Client: The target is an HNH endonuclease domain protein from Myxococcota.

Target sequence: MRNRTRRLLLWCAATDSTFALARQRDRTVLAGKCIHCKRKLAVDLEGNALSHETVEHIVPRTHGGTDAVENLAIACARCNQGKGVRQDPRPWSDPGLQAVIATLQARRAERMREPPEGLELPPRPGAPEPEPEADDGPVPRTGRKSRSRAASRRRKR

Starting minibinder: QDLLAEYDRAFEQAPWDPDRPEDALRFVRMAERFLRRAPPGSALARLIRLMIRFYRSEYRRKAAQ

In silico complex, binder last:
């Protein structure tokens, strides 16, 4: 699973008021509900899906949707794929697409909350940030020691 | 390990309505009672403190609505 997907899942769960800390199968998770069908979903505290949890863009990327948390929701894979096949390819002006987007935006807004205290979260999505280069491992990155004191004072891991 | 299982059972049996701030506070109070019994510095104590912080934060948010 990609680091970006884990970041987005964790932020969706942290900002969705149906998601609460719970214990499942000896694991600590954020457990809540799909934005579409309300079936139970769960994400662990590193952002890993426990089953079929996915990130959905309410306004699809093909229509300019961003990674702003307000445009993201947790959906089961079936519902996310169903929207992606039947709705997202419609023209932006399509009344059916607009109705679906408006419905999801209203549900997401109703569920929206500030992240509860105690959760360790990566940087909030939706800002332009360079991704670390995956194949750039041989770069001398030990300079992390000389710079990380300021960063580590702000973050806990 | 009986204490973690006891905590998990107590958490599952407590009624909870996500729209009621008193339910979040009740979970905090329950978790605080278990924290007193957890060995200091243990993984169980860290888990319980995380639960307390989460549900206290949720209590404050819901109470402000």
């Amino acid at each position: 699973m990609r680091n970006r997907t884990r970041r987005l899942l964790l932020w969706c769960a942290a900002t969705d008021s149906t998601f609460a800390l719970a214990r499942q199968r000896d694991r600590t998770v954020l457990a809540g509900k799909c934005i579409h069908c309300k079936r139970k979903l769960a994400v662990d505290l590193e952002g890993n899906a426990l089953s079929h949890e996915t990130v959905e863009h309410i306004v699809p990327r093909t229509h300019g949707g961003t990674d702003a948390v307000e445009n993201l929701a947790i959906a089961c894979a079936r519902c996310n794929q169903g929207k992606g096949v039947r709705q997202d390819p419609r023209p932006w002006s399509d009344p059916g697409l607009q109705a679906v987007i408006a419905t999801l935006q209203a549900r997401r807004a109703e569920r929206m909350r500030e992240p509860p205290e105690g959760l360790e979260l990566p940087p909030r999505p939706g800002a332009p940030e360079p991704e670390p280069e995956a194949d750039d491992g041989p770069v001398p990155r030990t300079g992390r020691k000389s710079r990380s004191r300021a960063a580590s004072r702000r973050r806990k891991r | 390990q009986d204490l973690l299982a006891e905590y998990d059972r107590a958490f599952e049996q407590a009624p909870w309505d996500p729209d009621r701030p008193e339910d979040a506070l009740r979970f905090v109070r329950m978790a605080e009672r278990f924290l007193r019994r957890a060995p200091p510095g243990s993984a169980l104590a860290r888990l319980i403190r995380l639960m307390i912080r989460f549900y206290r934060s949720e209590y404050r948010r819901k109470a402000a609505q």

Consultant: The structures and binding outcomes here are all predictions, with no measured affinities behind them.

Client: How does p.Ala63Val in the binder look for binding?

Consultant: Unremarkable, with predicted binding about unchanged. Neither alanine nor valine at this spot in helix 3 keeps steady contact with the target, so the extra bulk probably has nothing to act on. We keep the parent sequence.

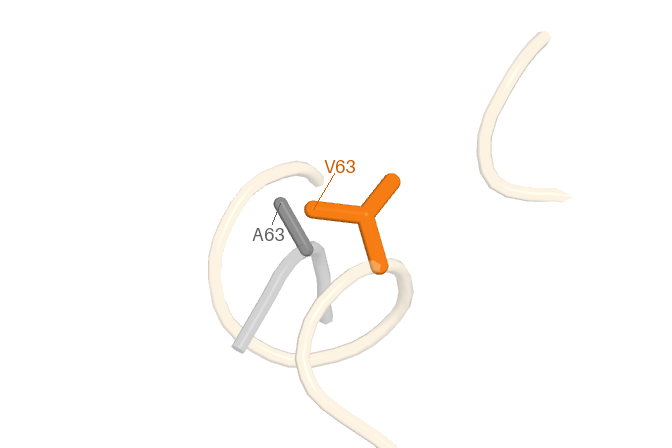
Close-up of p.Ala63Val, old side chain gray and new orange, with no target residue (blue in these views) near enough to draw. In every panel, a dashed line is a polar contact in that particular model; the text goes by what most predictions agree on, which may be fewer bonds.

Client: True or false: p.Leu47Phe + p.Ser57Ala would cost the binder some of its binding.

Consultant: True, much of the predicted binding is lost. In helix 3, Phe47 rests on target Arg23 and Thr28 as leucine did, but Ala57 gives up serine's contacts with target Pro116 and Glu117, including a hydrogen bond to the Glu117 backbone. Binder Met51 also leaves target Ala22 and Arg23. Either mutation could be responsible, and neither is kept.

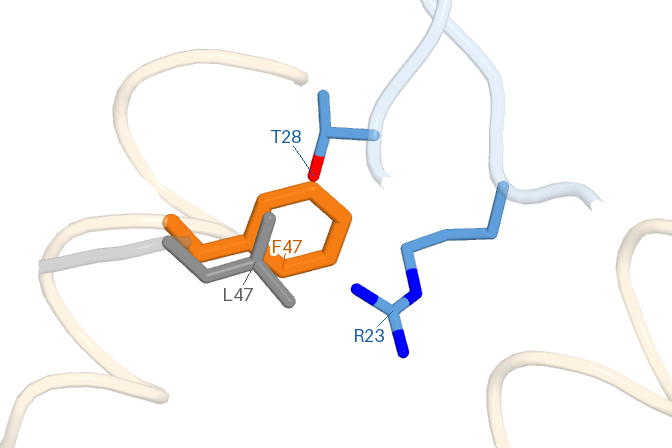
The p.Leu47Phe site with target Arg23 and Thr28.

Client: Is the p.Leu50Phe mutant a stronger or weaker binder than the parent sequence?

Consultant: Neither, it is predicted to be about on par. The ring keeps this helix 3 position against target Leu21 and Gly118 and also reaches Leu119. However, binder Phe54 loses target Leu30, and binder Ser57 packs less against the target, so gains and losses may cancel. Leu50 stays.

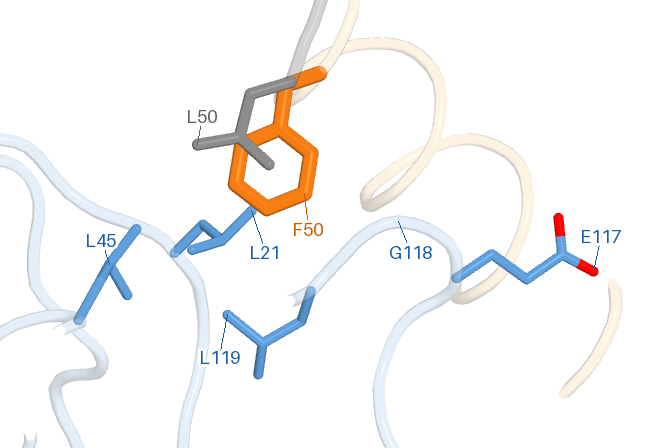
The p.Leu50Phe site with target Leu21, Leu45, Glu117, Gly118 and Leu119.

Client: Does p.Lys62Leu cost us anything in binding?

Consultant: No, it gains predicted binding and becomes the parent sequence. Neither residue steadily touches the target, so the contacts don't explain this. Leucine may suit the end of helix 3, or removing a positive charge among several basic residues may help.

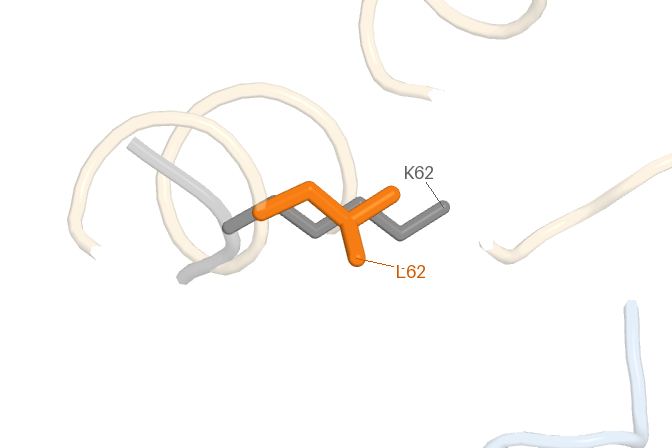
The p.Lys62Leu site, with no target residue close enough to draw.

Client: Rate p.Glu58His as a modification to binding.

Consultant: Very harmful, by the prediction. Glu58 in helix 3 forms a salt bridge with target Arg113 and lies against Pro116, whereas histidine only grazes target Ser17. Binder Phe54 also loses target Leu30 and Leu119. A mostly neutral ring probably cannot replace the negative charge facing that arginine, so Glu58 stays.

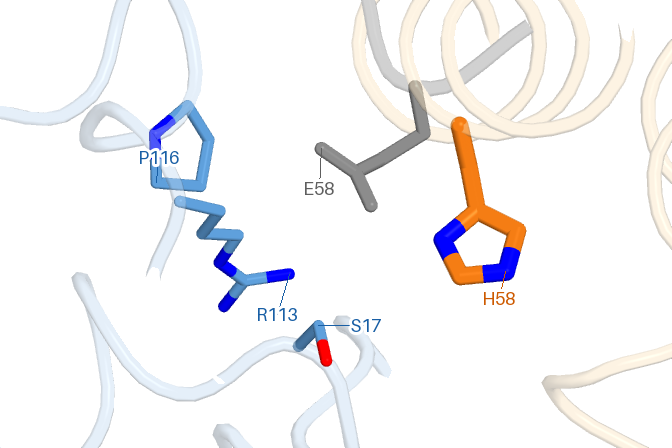
The p.Glu58His site with target Ser17, Arg113 and Pro116.

Client: Is the p.Phe11Tyr mutant predicted to bind more strongly?

Consultant: No, it appears to bind far more weakly. Tyrosine keeps this helix 1 position on target Ala22 and adds Arg23, but binder Arg53 loses target Gly118, and binder Phe54 loses target Leu30 and Leu119. Accommodating the hydroxyl may disturb how helix 3 sits. We keep Phe11.

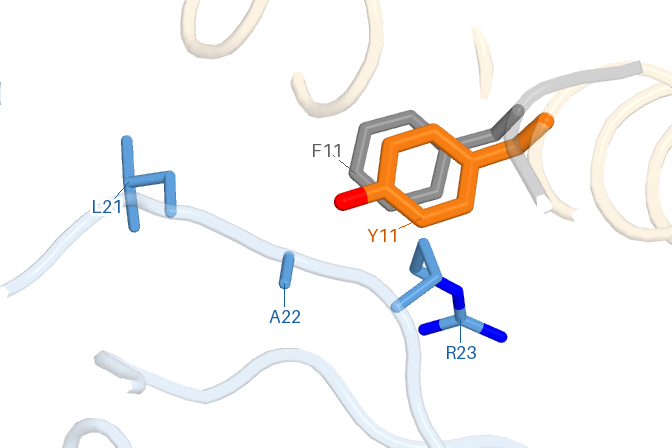
The p.Phe11Tyr site with target Leu21, Ala22 and Arg23.

Client: How does p.Phe54Val look for binding?

Consultant: Very poor; predicted binding deteriorates sharply, and the mutant cannot be placed reliably on the target. From helix 3, Phe54 fills a hydrophobic patch formed by target Ala20, Leu21, Leu30, Pro116 and Leu119. Valine is presumably too small to span it, and is not adopted.

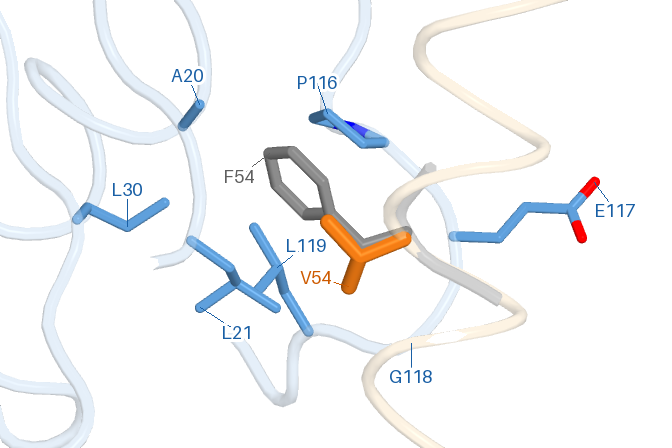
The p.Phe54Val mutant laid onto the earlier pose, with target Ala20, Leu21, Leu30, Pro116 and Leu119.

Client: True or false: p.Tyr55Gln would cost some binding.

Consultant: True, predicted binding drops. Tyr55 in helix 3 leans on target Leu21 and hydrogen-bonds to its backbone, while glutamine makes no lasting contact. It can form hydrogen bonds too, but probably lacks the reach and rigidity needed at this strand. The parent sequence stands.

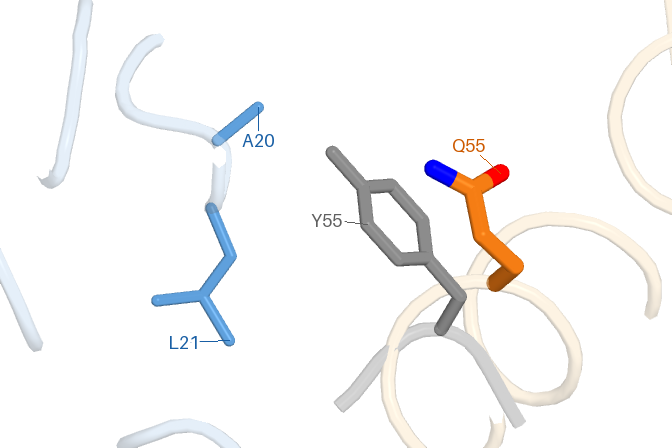
The p.Tyr55Gln site with target Ala20 and Leu21.

Client: Is p.Phe54His stronger or weaker than the parent sequence?

Consultant: Far weaker, as modelled. Histidine holds on to target Leu21 and Pro116 but loses Ala20, Leu30 and Leu119, and binder Ser57 loses its hydrogen bond to the target Glu117 backbone. A smaller, more polar ring seems a poor match for this greasy patch. Phe54 stays.

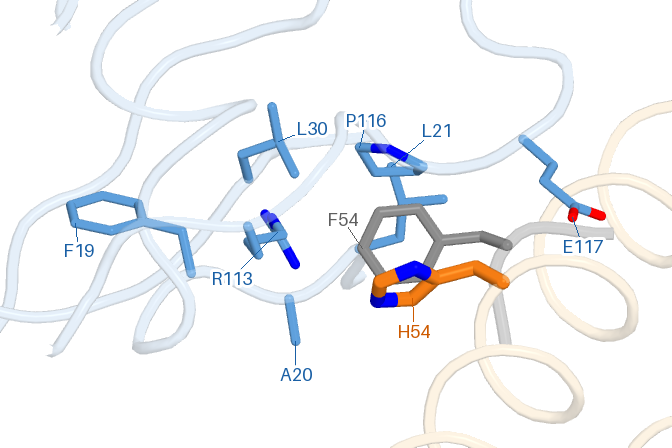
The p.Phe54His site with target Ala20, Leu21, Leu30 and Pro116.

Client: Does p.Leu50Ser + p.Phe54Gln cost us anything in binding?

Consultant: Yes, the predicted loss is large, and no dependable pose emerges. Polar side chains replace both Leu50, which covered target Leu21 and Gly118, and Phe54 beside it, probably stripping the interface of its hydrophobic center. Their shares of the loss can't be separated, and both are dropped.

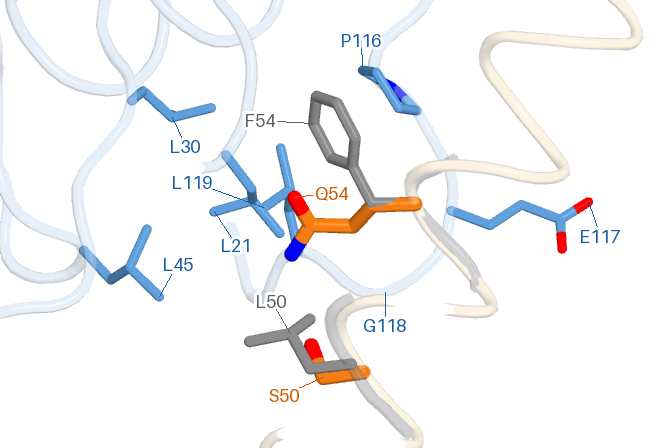
The p.Leu50Ser + p.Phe54Gln mutant laid onto the earlier pose, with target Leu21, Leu30, Pro116, Gly118 and Leu119.

Client: Rate p.Tyr7Lys for its effect on binding.

Consultant: Harmful, the prediction suggests. Tyr7 in helix 1 has no steady target contact in the parent sequence, while lysine brushes target Arg23. Binder Leu47 loses that arginine, and binder Phe11 loses target Ala22. Repulsion between positive charges could be the cause, as could poorer packing within the binder. Tyr7 stays.

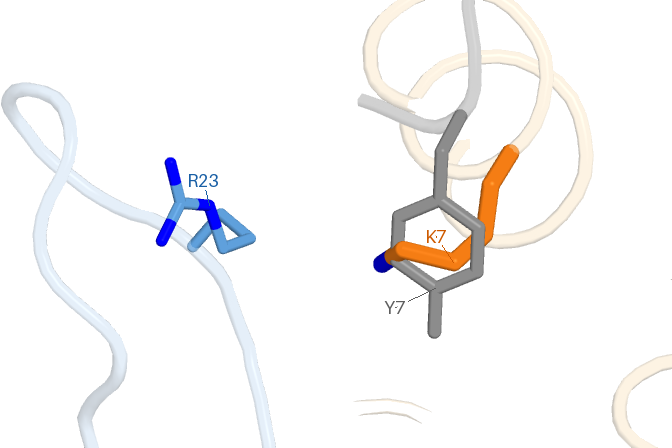
The p.Tyr7Lys site with target Arg23.

Client: Is the p.Phe54Leu mutant predicted to bind more strongly?

Consultant: No, it appears far weaker, with no trustworthy placement on the target. Leucine is hydrophobic, so that property alone seems insufficient. Together with the valine and histidine mutants, this suggests that the patch between target Leu21 and Pro116 needs a broad, nonpolar ring. We keep Phe54.

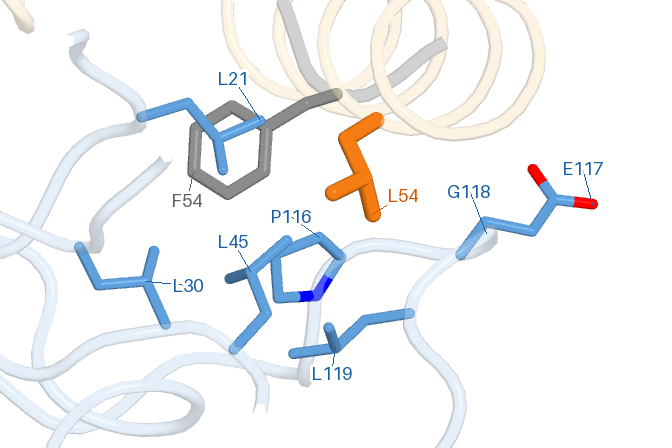
The p.Phe54Leu site with target Leu21, Leu30, Pro116 and Leu119.

Client: How does p.Met51Phe look for binding?

Consultant: Promising: predicted binding improves. This helix 3 position keeps target Leu21, Ala22 and Arg23 and now reaches Thr28, although binder Phe11 loses target Ala22. A rigid, flat ring may cover these strands better than flexible methionine. This mutant, which also carries Leu62, is now the parent sequence.

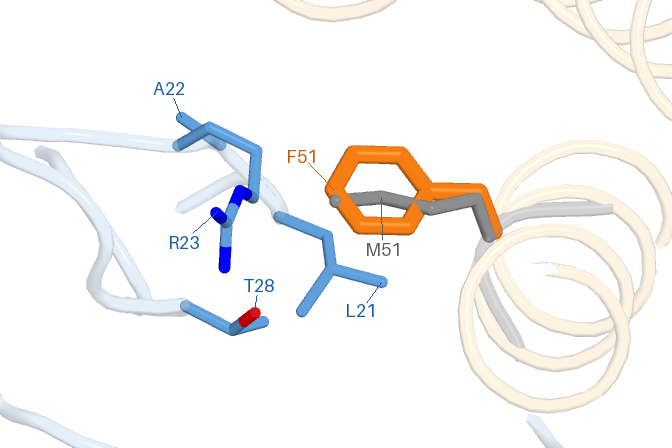
The p.Met51Phe site with target Leu21, Ala22, Arg23 and Thr28.

Client: True or false: p.Leu50Trp would cost some binding.

Consultant: True, and the predicted cost is large. Tryptophan keeps target Leu21 and Gly118, adds Leu45 and Leu119, and hydrogen-bonds to the Glu117 backbone. But the pose shifts, and binder Leu47, Arg53 and Phe54 lose target Thr28, Gly118 and Leu30, respectively. Since phenylalanine was tolerated here, the larger indole probably exceeds the available room. Leu50 stays.

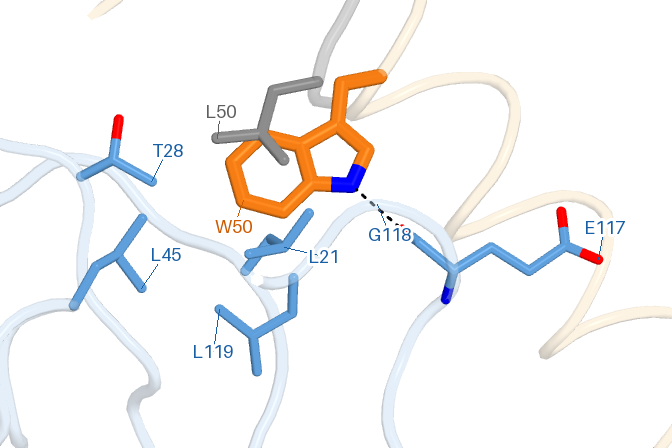
The p.Leu50Trp site with target Leu21, Leu45, Glu117, Gly118 and Leu119.

Client: Is p.Trp16Tyr + p.Ile48Ala stronger or weaker than the parent sequence?

Consultant: Stronger, by the prediction, so both carry forward. Loop residue Tyr16 sits on target Ala20 as tryptophan did, and position 48 in helix 3 has no steady target contact before or after. Binder Tyr7 now meets target Arg23, binder Pro18 meets target Thr18, and binder Phe54 gains a backbone-to-backbone hydrogen bond with target Glu117, though binder Phe51 loses target Thr28. Smaller side chains may let the binder settle better, but neither mutation can be credited alone.

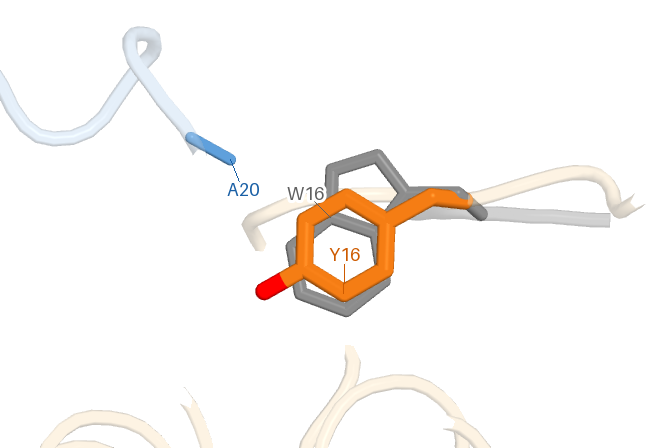
The p.Trp16Tyr site with target Ala20.

Client: Does p.Arg60Tyr cost us anything in binding?

Consultant: No real cost; predicted binding holds. Arg60 in helix 3 forms a salt bridge with target Glu117, and tyrosine makes no steady contact in its place. That charge pair may be too exposed to water to contribute much. With no gain, we keep the parent sequence.

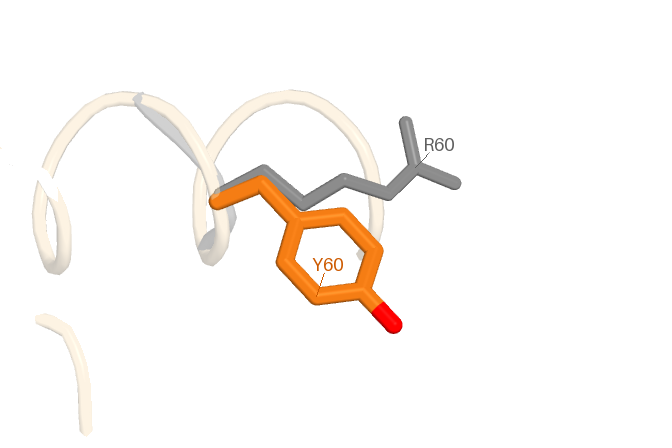
The p.Arg60Tyr site, old binder laid onto the new pose, with no target residue close enough to draw.

Client: Rate p.Leu4Gly for its effect on binding.

Consultant: Neutral, most likely, going by the prediction. Leu4, early in helix 1, only skims target Arg23, and glycine loses that touch. There was probably little to give up. Leu4 stays.

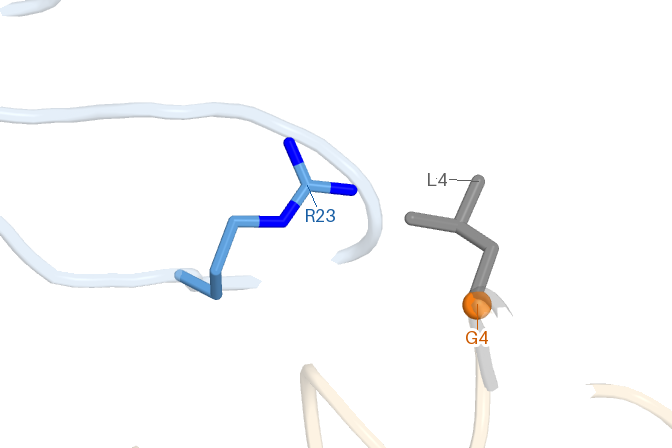
The p.Leu4Gly site with target Arg23.

Client: Is p.Glu12Asp + p.Glu58Phe predicted to bind more strongly?

Consultant: No, it appears to bind far more weakly, and is set aside. In helix 1, Asp12 loses glutamate's faint contacts with target Arg23, Gln24 and Arg25. Phe58 loses target Pro116 and the salt bridge to Arg113, which it now hardly reaches, and binder Arg61 also leaves that arginine. The histidine mutant makes position 58 the likelier cause, though Asp12 may contribute.

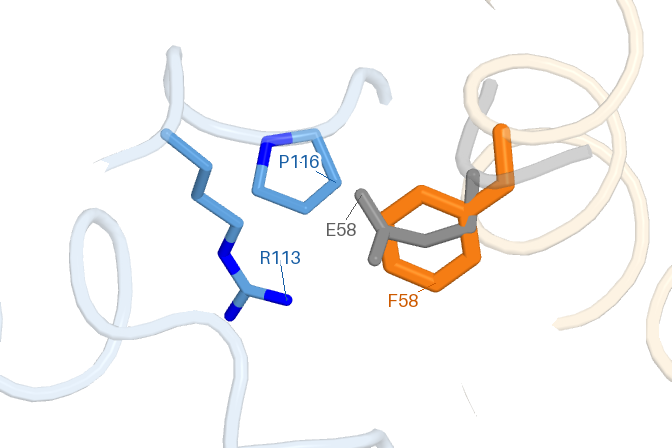
The p.Glu58Phe site with target Arg113 and Pro116.

Client: Which design is best overall?

Consultant: The one carrying p.Trp16Tyr + p.Ile48Ala + p.Met51Phe + p.Lys62Leu. It is predicted to bind far better than the starting design, with a confidently modelled interface.

Final sequence: QDLLAEYDRAFEQAPYDPDRPEDALRFVRMAERFLRRAPPGSALARLARLFIRFYRSEYRRLAAQ

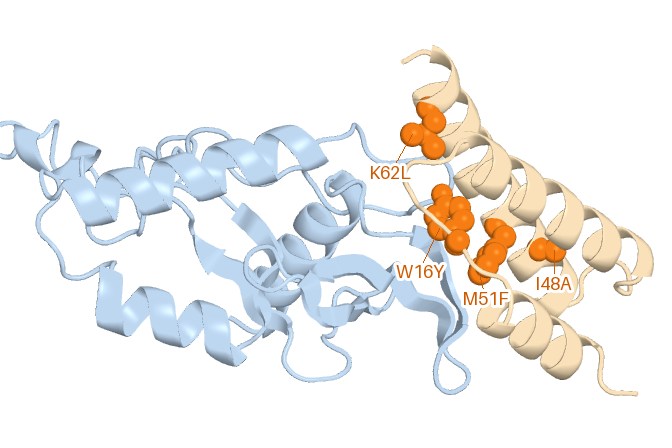
The whole final complex, target pale blue and binder pale orange, with side chains that differ from the start as orange spheres.

Client: What does this target want from a binder?

Consultant: The predictions favor a hydrophobic helix 3 face spanning the target's Ala20 to Arg23 strand and its Pro116 to Leu119 loop. On the binder, that means phenylalanine at 54 and 51, leucine or phenylalanine at 50, and tyrosine at 55 to hydrogen-bond with the target Leu21 backbone. They also favor Glu58 facing target Arg113, whereas binder Arg60's salt bridge seems dispensable.

Binder Leu47 and Ser57 are worth keeping, though they were only changed together, and binder Asp8 pairs with target Arg23 but was never varied. Binder Leu62 and the Tyr16 and Ala48 pair are favored, perhaps for indirect reasons.

The predictions argue against smaller or polar residues at binder position 54, tryptophan at 50, glutamine at 55, losing the acid at 58, lysine at 7 and tyrosine at 11. Extra contacts appear to help only when the rest of the interface stays seated.